# Reading an Antibody Interface on a Histidine Triad Protein

The target is a histidine triad nucleotide-binding protein from Candidatus Terrybacteria, a member of a family of small nucleotide-binding proteins named for a conserved histidine motif. The site combines helical residues between D65 and R79, strand residues such as A19, R28 and I36, and loop residues such as E23, P35, G75 and G105.

Target sequence: MACLFCRIARKETDTEIIAEVSEAVAFRDIQPKAPIHILIVPRRHLSSLADTTARDRELLGTLLDFSREVAASLGLQDRGYKVAINVGRGGGQVIEHLHLHLLGGWQQGPGTLDV

The binder is an antibody Fv, numbered sequentially along each chain.

Starting sequences, heavy-chain and light-chain: VH: DVQLQESGPSLVKPSQTLSLTCSVTGDSVSSEIWSWIRKFPGNRLEYMGYVALSRLKFYNPSLKSRISITRDTSKNQYYLDLNSVTTEDTATYYCANQPLDYWGQGTLVTVSA VL: DIVLTQSPATLSVTPGNSVSLSCRASQSIYDFLHWYQQKSHESPRLLIKYANERESGIPSRFSGSGSGTDFTLSINSVETEDFGMYFCQQSFSIPFTFGGGTKLEIK

Modelled complex:
């Protein structure tokens, strides 16, 4: 079975892509942990952050820059937001495709947040 | 203070392309995203779309095949092109930053034979 | 698209009295609701962001409240300079949308 996030990035599902660049897509989490909860997902399959190498440095930078632009497009640049990466089972990663969580929209901040 | 000013024709014929320019002057607001909004007769406002610094754009689906928003950073200018206009595109057009706290004065564009 | 319904469409008030303007969203937008004022021959002016955060330079007689689907802009002791159009706008979902507006006019 092909990876779900790979299929989403190839637009093979009904998931609405809210933003994209050549290297990555952004879409809403179906079980949001914040008023705004966006997943930032590279089109290329990397299992986790732990599986990246120095050759992936440019991609990682692109993912962070893309996250910043998506947050700005949703008006979060001044209010603030959190970008989180779960790494491996011990970090709470469930889907084995690298993804960043963009979280925001709280009136009083996230407090203690488990993503 | 940041100031935005729209310029372009006030009259456009149906089926032509409406082209507007937004010029930004004054103190820098580090806005990465610039938007176009229009106000129809009867006070209805419509968010048309935005352009980010280099790669991210959004166009309202109601306009998507007709609209283009571009930027010339050397001139601090942003452009709106709306193709194949009809009389229903008659409106006052505004440019604004995102999160929409700085707006231009607006320019009325009438689409008429 | 998220529909914002403003009421009333027109509100007549004597200066010095207080008023409340309503904005209702077709689905929850949390607190991603913003209020604008537009006077004749002027561009829109942001008053309140995120339902209840007054923008810098806006008089304290303006306040906002609400979350989810029901939002209110309150103006205590209306002044003659306050007459004009008021719009709500949501930024929760793209495309951003505006309410149809409330005209505040002198009674």
């Amino acid at each position: 079975m092909a990876c779900l996030f790979c299929r989403i990035a190839r637009k093979e599902t009904d998931t609405e892509i809210i933003a994209e660049v050549s290297e990555a897509v952004a879409f809403r989490d179906i079980q949001p942990k914040a008023p705004i909860h966006i997943l930032i997902v590279p089109r290329r399959h990397l299992s986790s952050l732990a599986d990246t190498t120095a050759r992936d440095r440019e991609l990682l930078g692109t993912l962070l820059d893309f996250s910043r632009e998506v947050a700005a497009s949703l008006g979060l640049q001044d209010r603030g937001y959190k970008v989180a990466i779960n790494v491996g089972r011990g970090g709470g990663q469930v889907i084995e495709h690298l993804h960043l969580h963009l979280l925001g929209g709280w009136q009083q901040g996230p407090g203690t947040l488990d993503v | 203070d940041v100031q935005l000013q729209e310029s372009g024709p006030s009259l456009v014929k149906p089926s032509q392309t409406l082209s507007l320019t937004c010029s930004v002057t004054g103190d820098s607001v580090s806005s990465e995203i610039w938007s176009w909004i229009r106000k129809f007769p009867g006070n209805r406002l419509e968010y048309m779309g935005y352009v980010a610094l280099s790669r991210l754009k959004f166009y309202n689906p109601s306009l998507k095949s007709r609209i283009s928003i571009t930027r010339d950073t050397s001139k601090n200018q942003y452009y709106l092109d709306l193709n194949s206009v009809t009389t229903e595109d008659t409106a006052t057009y505004y440019c604004a930053n995102q999160p929409l706290d700085y707006w231009g004065q607006g320019t009325l564009v009438t689409v008429s034979a | 698209d998220i529909v914002l319904t403003q009421s009333p469409a027109t509100l007549s008030v004597t200066p010095g009295n207080s008023v409340s303007l309503s904005c209702r969203a077709s689905q929850s937008i949390y607190d991603f609701l913003h209020w604008y004022q537009q006077k004749s021959h002027e561009s829109p002016r942001l008053l309140i962001k995120y339902a209840n955060e007054r923008e810098s330079g806006i008089p304290s007689r303006f306040s906002g409240s609400g979350s989810g689907t029901d939002f209110t802009l309150s103006i205590n002791s209306v002044e003659t300079e306050d007459f004009g159009m008021y719009f709500c706008q949501q930024s929760f979902s793209i495309p951003f949308t505006f309410g149809g507006g409330t005209k505040l006019e002198i009674k």

Every structure and every verdict below is a model's computed view of the interface, not a laboratory measurement. Each design is compared with the baseline, the best design so far.

At the start, heavy-chain E32 pairs with target R68, and heavy-chain R55 pairs with target E23. Heavy-chain I33 and Y50 rest on the helix near S73. Light-chain D31 pairs with target R79, while light-chain F32 and F92 cover target I36.

## The light-chain loops near P35, I36 and R79

Problem: Light-chain F92, in CDR-L3, packs against target I36, and its backbone hydrogen-bonds to target R28. If the binder carried F92->I, would its binding to the target get stronger?

Solution: No, predicted binding stays about the same, so the baseline keeps F92. I92 loses the R28 hydrogen bond but packs on both P35 and I36. Isoleucine is still hydrophobic, which probably preserves much of the fit.

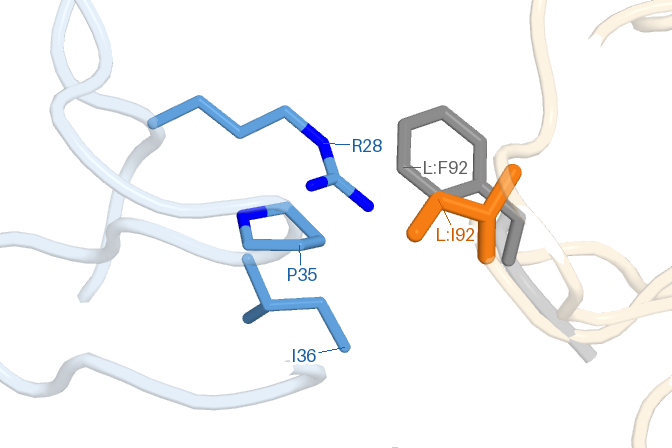
Light-chain F92->I beside target R28, P35 and I36, with the old side chain gray, the new one orange and the target blue. Dashes in these pictures mark polar contacts in a single prediction; the discussion ignores those that don't recur across predictions.

Problem: Light-chain F32, in CDR-L1, packs on target I36, L76 and G105. State how the F32->M substitution alters the interaction between the binder and the target.

Solution: The interaction is greatly enhanced, according to the prediction, and M32 joins the baseline. M32 keeps I36 and G105, gives up L76 and gains P35. Methionine is hydrophobic and flexible, which may suit this patch, but the contacts alone don't explain so large a gain. Heavy-chain E32 now also sits near target E69, a like charge.

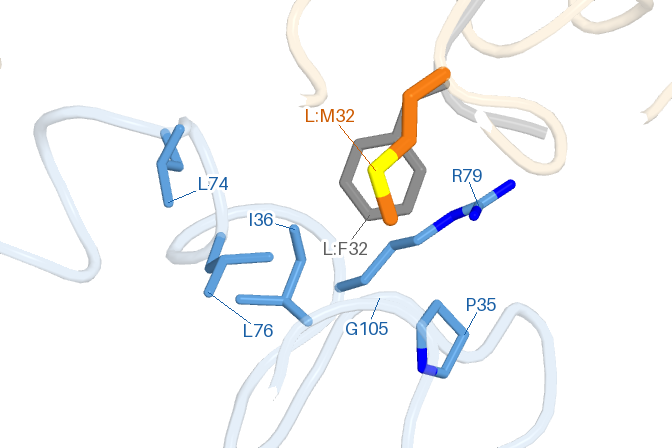
Light-chain F32->M with target P35, I36, L74, L76, R79 and G105.

Problem: Light-chain Y50, in CDR-L2, packs on target R79, and its side chain hydrogen-bonds to the backbone of target G75. True or false: the Y50->D variant binds the target less tightly than the baseline does.

Solution: True; it is predicted to bind far less tightly, and Y50 stays. The model finds no placement it trusts, so there are no new contacts to read. Aspartate lacks the aromatic surface that tyrosine lays on R79, a likely part of the loss.

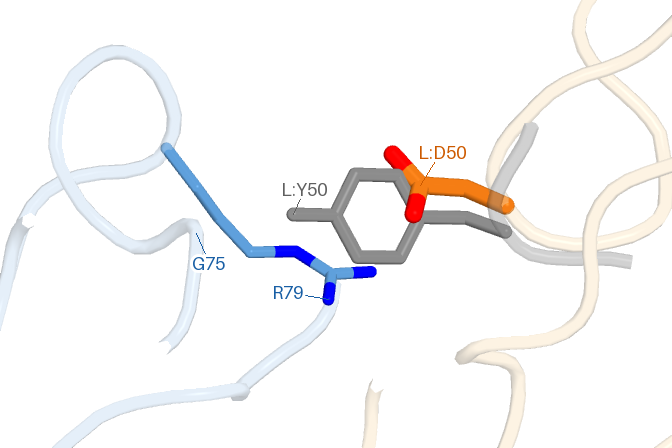
Light-chain Y50->D with target G75 and R79.

## CDR-H2, CDR-L3 and the R68 end of the helix

Problem: Heavy-chain F58, late in CDR-H2, has no lasting contact with the target. What does F58->L do to binding?

Solution: It weakens predicted binding severely, and the baseline keeps F58. The model no longer settles on a reliable pose. Since F58 has no steady target contact to lose, the interface doesn't explain this result.

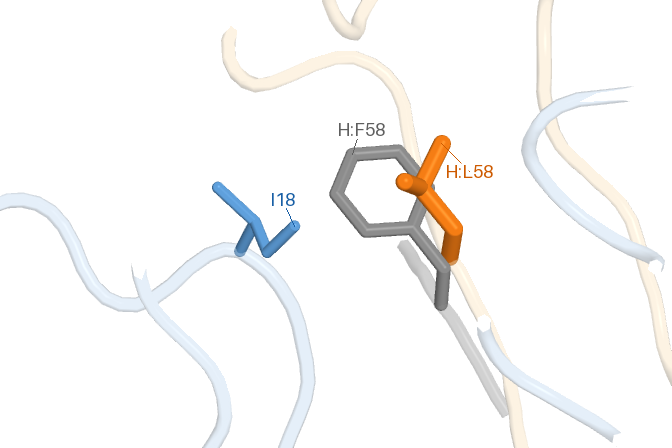
Heavy-chain F58->L with target I18.

Problem: Light-chain F92 now packs on target R28 and I36, with its backbone hydrogen bond to R28 still in place. If the binder carried F92->V, would its binding to the target get stronger?

Solution: No, it is expected to weaken sharply, so F92 remains. V92 only grazes P35 and I36, and neighboring light-chain M32 loses its packing on P35. Valine is smaller than phenylalanine, and smaller than the isoleucine tried earlier, so it probably covers too little surface.

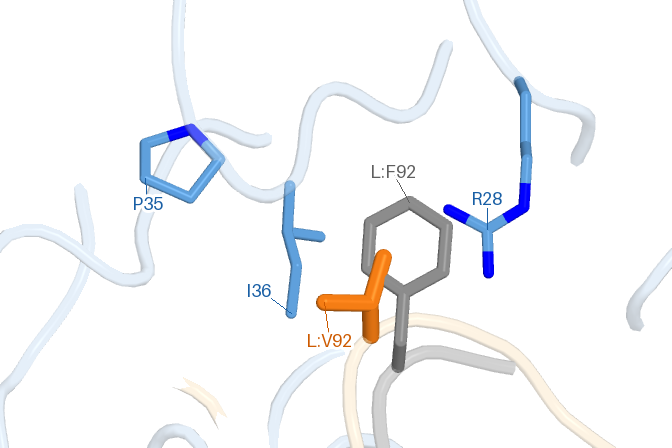
Light-chain F92->V with target R28, P35 and I36.

Problem: Heavy-chain E32, in CDR-H1, forms a salt bridge with target R68 but also lies near target E69. State how the E32->D substitution alters the interaction between the binder and the target.

Solution: By the model's estimate, it leaves the interaction essentially unaltered, and E32 stays. The shorter D32 loses the salt bridge and makes only slight contact with Q77. Elsewhere, the backbone of heavy-chain L53 hydrogen-bonds to E69, and light-chain F96 packs on L74. Losing an attraction and a repulsion together may roughly balance out.

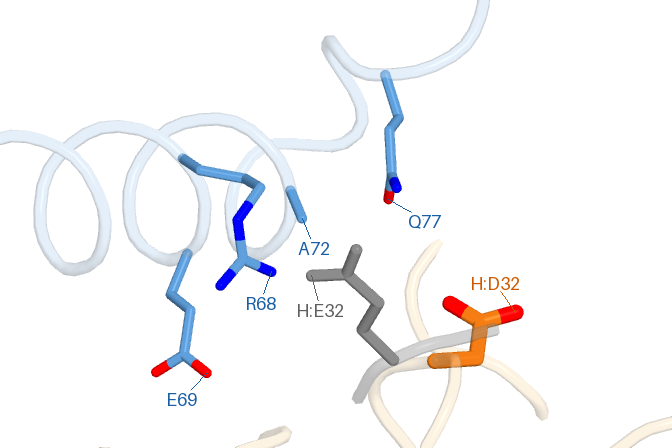
Heavy-chain E32->D with target R68, E69, A72 and Q77.

## The P35 loop and the A19 to S73 surface

Problem: Light-chain Y30, in CDR-L1, packs on target P35. True or false: the Y30->E variant binds the target less tightly than the baseline does.

Solution: True; predicted binding is much weaker, and Y30 is retained. No dependable pose emerges. Glutamate replaces an aromatic ring with a negative charge, probably a poor match for nonpolar proline.

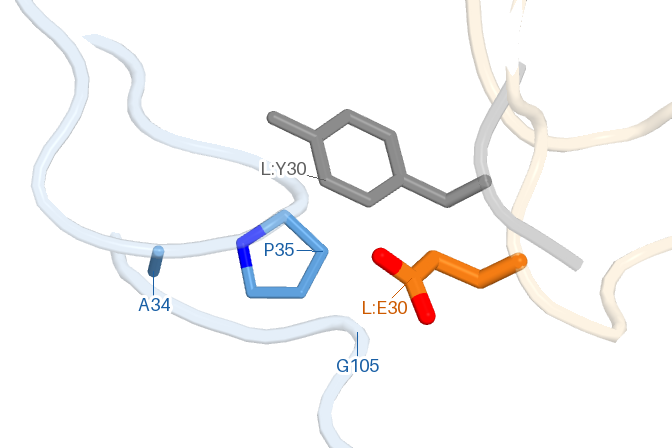
Light-chain Y30->E with target A34, P35 and G105.

Problem: Heavy-chain L56, in CDR-H2, packs against target E69. What does L56->D do to binding?

Solution: It weakens binding drastically in the prediction, so L56 stays. The model cannot place the complex with confidence. Aspartate gives up leucine's hydrophobic surface and brings a negative charge toward negatively charged E69, a likely source of repulsion.

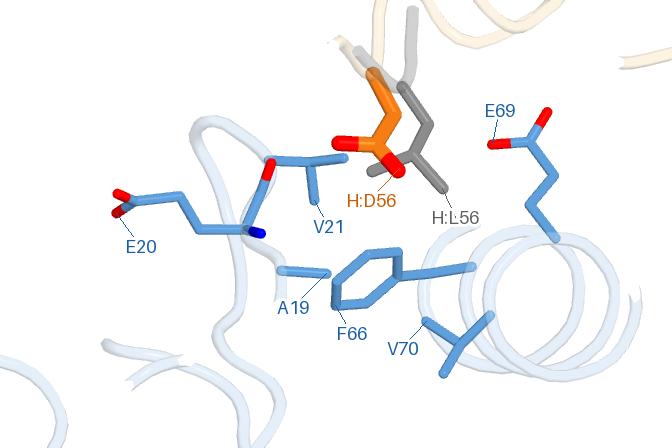
Heavy-chain L56->D with target A19, E20, V21, F66, E69 and V70.

Problem: Heavy-chain Y50, at the start of CDR-H2, packs on target S73. If the binder carried Y50->R, would its binding to the target get stronger?

Solution: No, it is predicted to weaken by a wide margin, and the baseline keeps Y50. Again the pose is unreliable. Arginine trades the aromatic ring for a long charged chain, which may not suit this spot, though without a trusted pose the cause is uncertain.

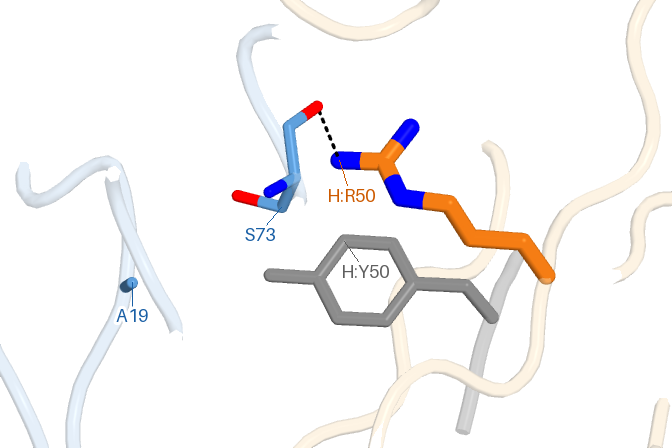
Heavy-chain Y50->R with target A19 and S73.

## Charges along the helix, and R28

Problem: Heavy-chain S54, in CDR-H2, hydrogen-bonds to target E69 through both backbone and side chain. Light-chain F92 packs on target R28 and I36, with a backbone hydrogen bond to R28. State how the S54->R and F92->Y substitutions together alter the interaction between the binder and the target.

Solution: The interaction is enhanced in the prediction, and both mutations enter the baseline. R54 forms a salt bridge with D65 and packs on D65 and E69, despite lying near like-charged R68. Y92 keeps its earlier contacts and adds a side-chain hydrogen bond to R28. Heavy-chain R55 and L56 also reach V21 and A19. The new charge pairing and polar contact may both help, but the design cannot say which mutation matters more.

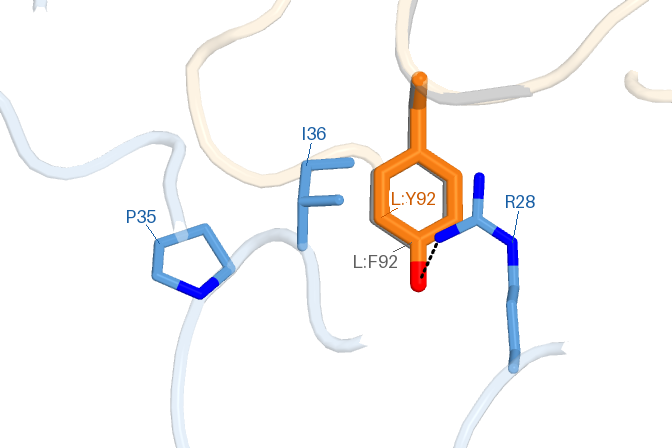
Light-chain F92->Y with target R28, P35 and I36.

Problem: Heavy-chain I33, in CDR-H1, packs on target A72 and S73. True or false: the I33->V variant binds the target less tightly than the baseline does.

Solution: False; predicted binding is roughly equal, and I33 stays. V33 touches the same residues. Heavy-chain L53 gains packing on R68 and E69, while heavy-chain L56 and light-chain Y50 each lose a hydrogen bond. Valine is a slightly smaller hydrophobic side chain, so a modest effect is plausible.

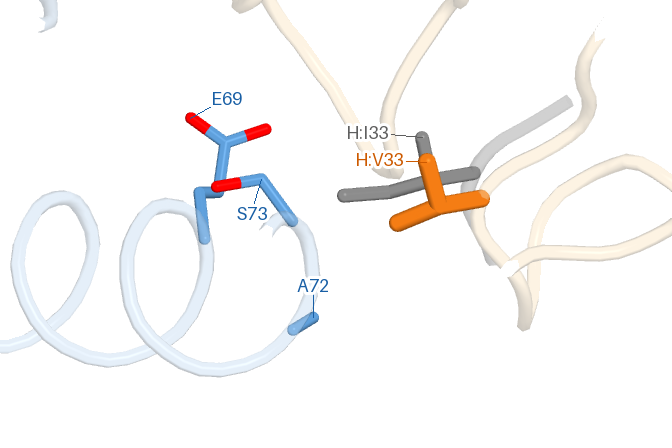
Heavy-chain I33->V with target E69, A72 and S73.

Problem: Heavy-chain P99, in CDR-H3, makes only marginal contact with target D78. What does P99->K do to binding?

Solution: It strengthens binding, the model predicts, and K99 joins the baseline. K99 forms a salt bridge with D78, and light-chain Y50 gains a hydrogen bond to the same residue. Placing a positive charge beside an acid that had little contact is the likely benefit.

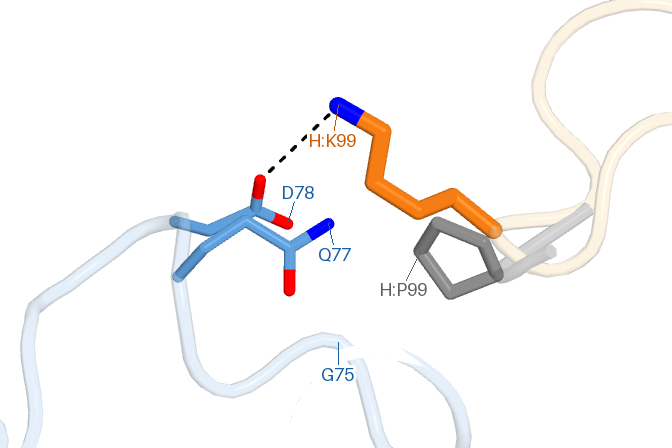
Heavy-chain P99->K with target G75, Q77 and D78.

## Both chains, from P35 and L74 to E69 and E23

Problem: Light-chain Y30 packs on target P35, and light-chain S91, in CDR-L3, lightly touches target L74. If the binder carried Y30->K and S91->F together, would its binding to the target get stronger?

Solution: No, it is predicted to weaken greatly, and neither mutation is kept. No convincing pose remains. Lysine puts a charge where an aromatic ring had covered proline, which may hurt, but the share owed to F91 is unknown.

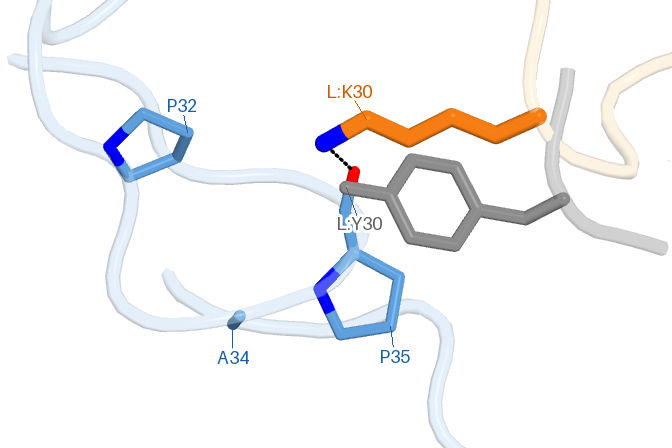
Light-chain Y30->K with target P32, A34 and P35.

Problem: Heavy-chain L53, in CDR-H2, hydrogen-bonds to target E69 through its backbone, and light-chain Y30 packs on target P35. State how L53->F and Y30->N together alter the interaction between the binder and the target.

Solution: The interaction is diminished, by prediction, and the baseline is unchanged. F53 packs on R68, E69 and A72, and the N30 side chain hydrogen-bonds to the P35 backbone. Light-chain Y92, however, loses its side-chain hydrogen bond to R28. That loss may contribute, but the contacts don't settle the matter or separate the two mutations.

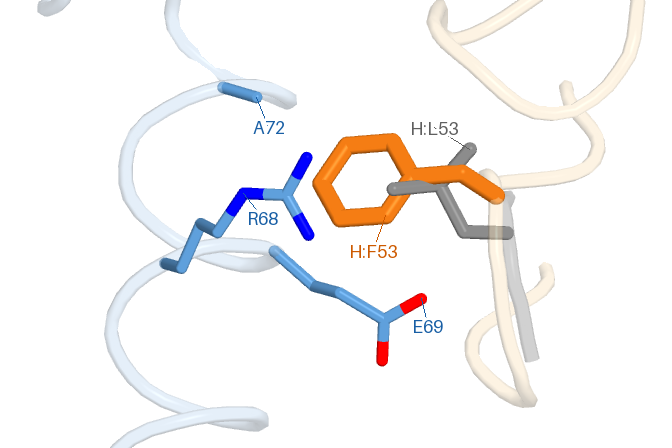
Heavy-chain L53->F with target R68, E69 and A72.

Problem: Heavy-chain L56 packs on target A19 and E69, and light-chain I94, in CDR-L3, packs on target L74. True or false: the variant with L56->V and I94->F binds the target less tightly than the baseline does.

Solution: True; it is predicted to bind far less tightly, so L56 and I94 stay. V56 shifts to F66, and F94 finds no stable contact. Heavy-chain R55 loses its links to S22 and E23. Heavy-chain Y50 and F58 gain contacts, evidently without compensating. The lost charge pairing is a plausible factor, though neither mutation can be blamed alone.

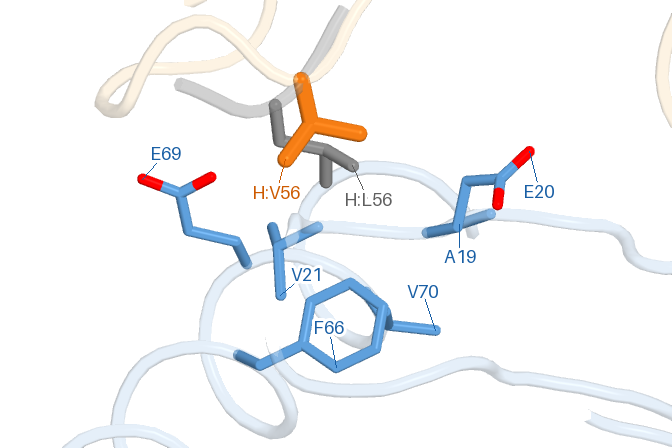
Heavy-chain L56->V with target A19, E20, V21, F66, E69 and V70.

Problem: Heavy-chain R55 forms a salt bridge with target E23 and a hydrogen bond to S22. Light-chain Y92 packs on target R28 and I36 and hydrogen-bonds to R28. What do R55->K and Y92->Q do to binding together?

Solution: They weaken predicted binding heavily, and both original residues remain. K55 has no steady contact, although it keeps the positive charge. Q92 hydrogen-bonds to the P35 backbone but loses the R28 and I36 contacts. Losing a salt bridge and an aromatic surface together probably matters, in unknown proportion.

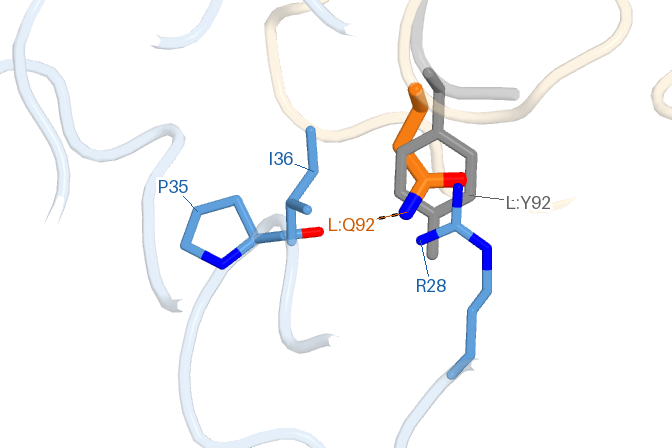
Light-chain Y92->Q with target R28, P35 and I36.

Problem: Heavy-chain I33 still packs on target A72 and S73, but the baseline now includes K99. If the binder carried I33->V in this setting, would its binding to the target get stronger?

Solution: No, predicted binding again stays about the same, and I33 is kept. V33 packs on A72 only, heavy-chain L53 gains packing on R68 and E69, and light-chain Y50 loses its hydrogen bond to the G75 backbone. The small change in hydrophobic size again seems tolerable.

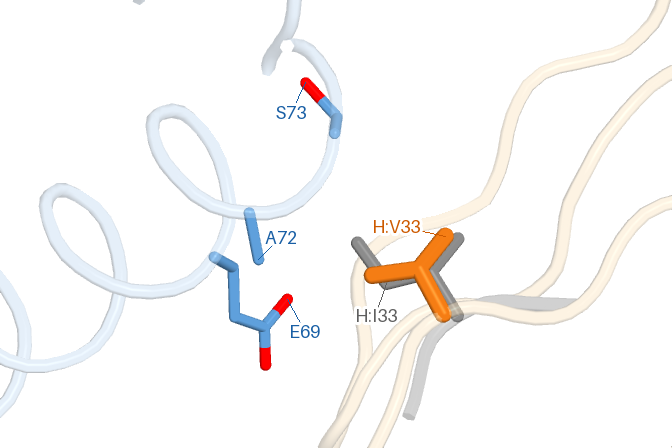
Heavy-chain I33->V with target E69, A72 and S73, in the baseline carrying K99.

## What this target wants from a binder

The best design is the baseline carrying light-chain M32 and Y92 with heavy-chain R54 and K99. It is predicted to bind far better than the start.

Final sequences, heavy-chain and light-chain: VH: DVQLQESGPSLVKPSQTLSLTCSVTGDSVSSEIWSWIRKFPGNRLEYMGYVALRRLKFYNPSLKSRISITRDTSKNQYYLDLNSVTTEDTATYYCANQKLDYWGQGTLVTVSA VL: DIVLTQSPATLSVTPGNSVSLSCRASQSIYDMLHWYQQKSHESPRLLIKYANERESGIPSRFSGSGSGTDFTLSINSVETEDFGMYFCQQSYSIPFTFGGGTKLEIK

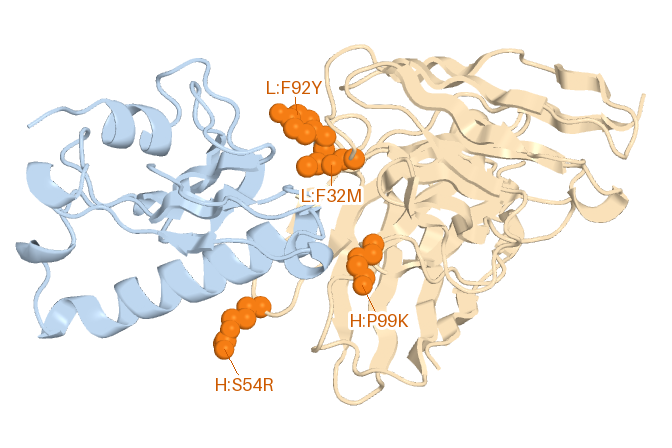
The whole final complex, with the target pale blue, the binder pale orange and the side chains that differ from the start as orange spheres.

The predictions favor matching charge along the helix. Heavy-chain position 99 wants a positive side chain to meet target D78, the clearest case because that mutation was made alone. Arginine at heavy-chain 54 meets D65, but it arrived with light-chain Y92, so its own value is unproven. Heavy-chain R55 appears worth keeping for E23; lysine failed there only in company with another mutation.

Around P35 and I36, the light chain favors nonpolar or aromatic surface. Methionine suits position 32. Position 92 favors a side chain with enough bulk: phenylalanine and isoleucine rank alike, valine falls far behind, and tyrosine appears in an improved pair. Tyrosine at position 30 is the safest choice, since glutamate fares badly alone, and lysine and asparagine fare badly in pairs. Tyrosine at position 50 serves G75, D78 and R79, and aspartate is a poor replacement.

On the heavy chain, position 56 favors leucine and should avoid a negative charge near E69. Position 50 favors tyrosine over arginine. Position 33 accepts isoleucine or valine, and position 32 tolerates either acid. F58 is best left alone, even though its contacts don't show why.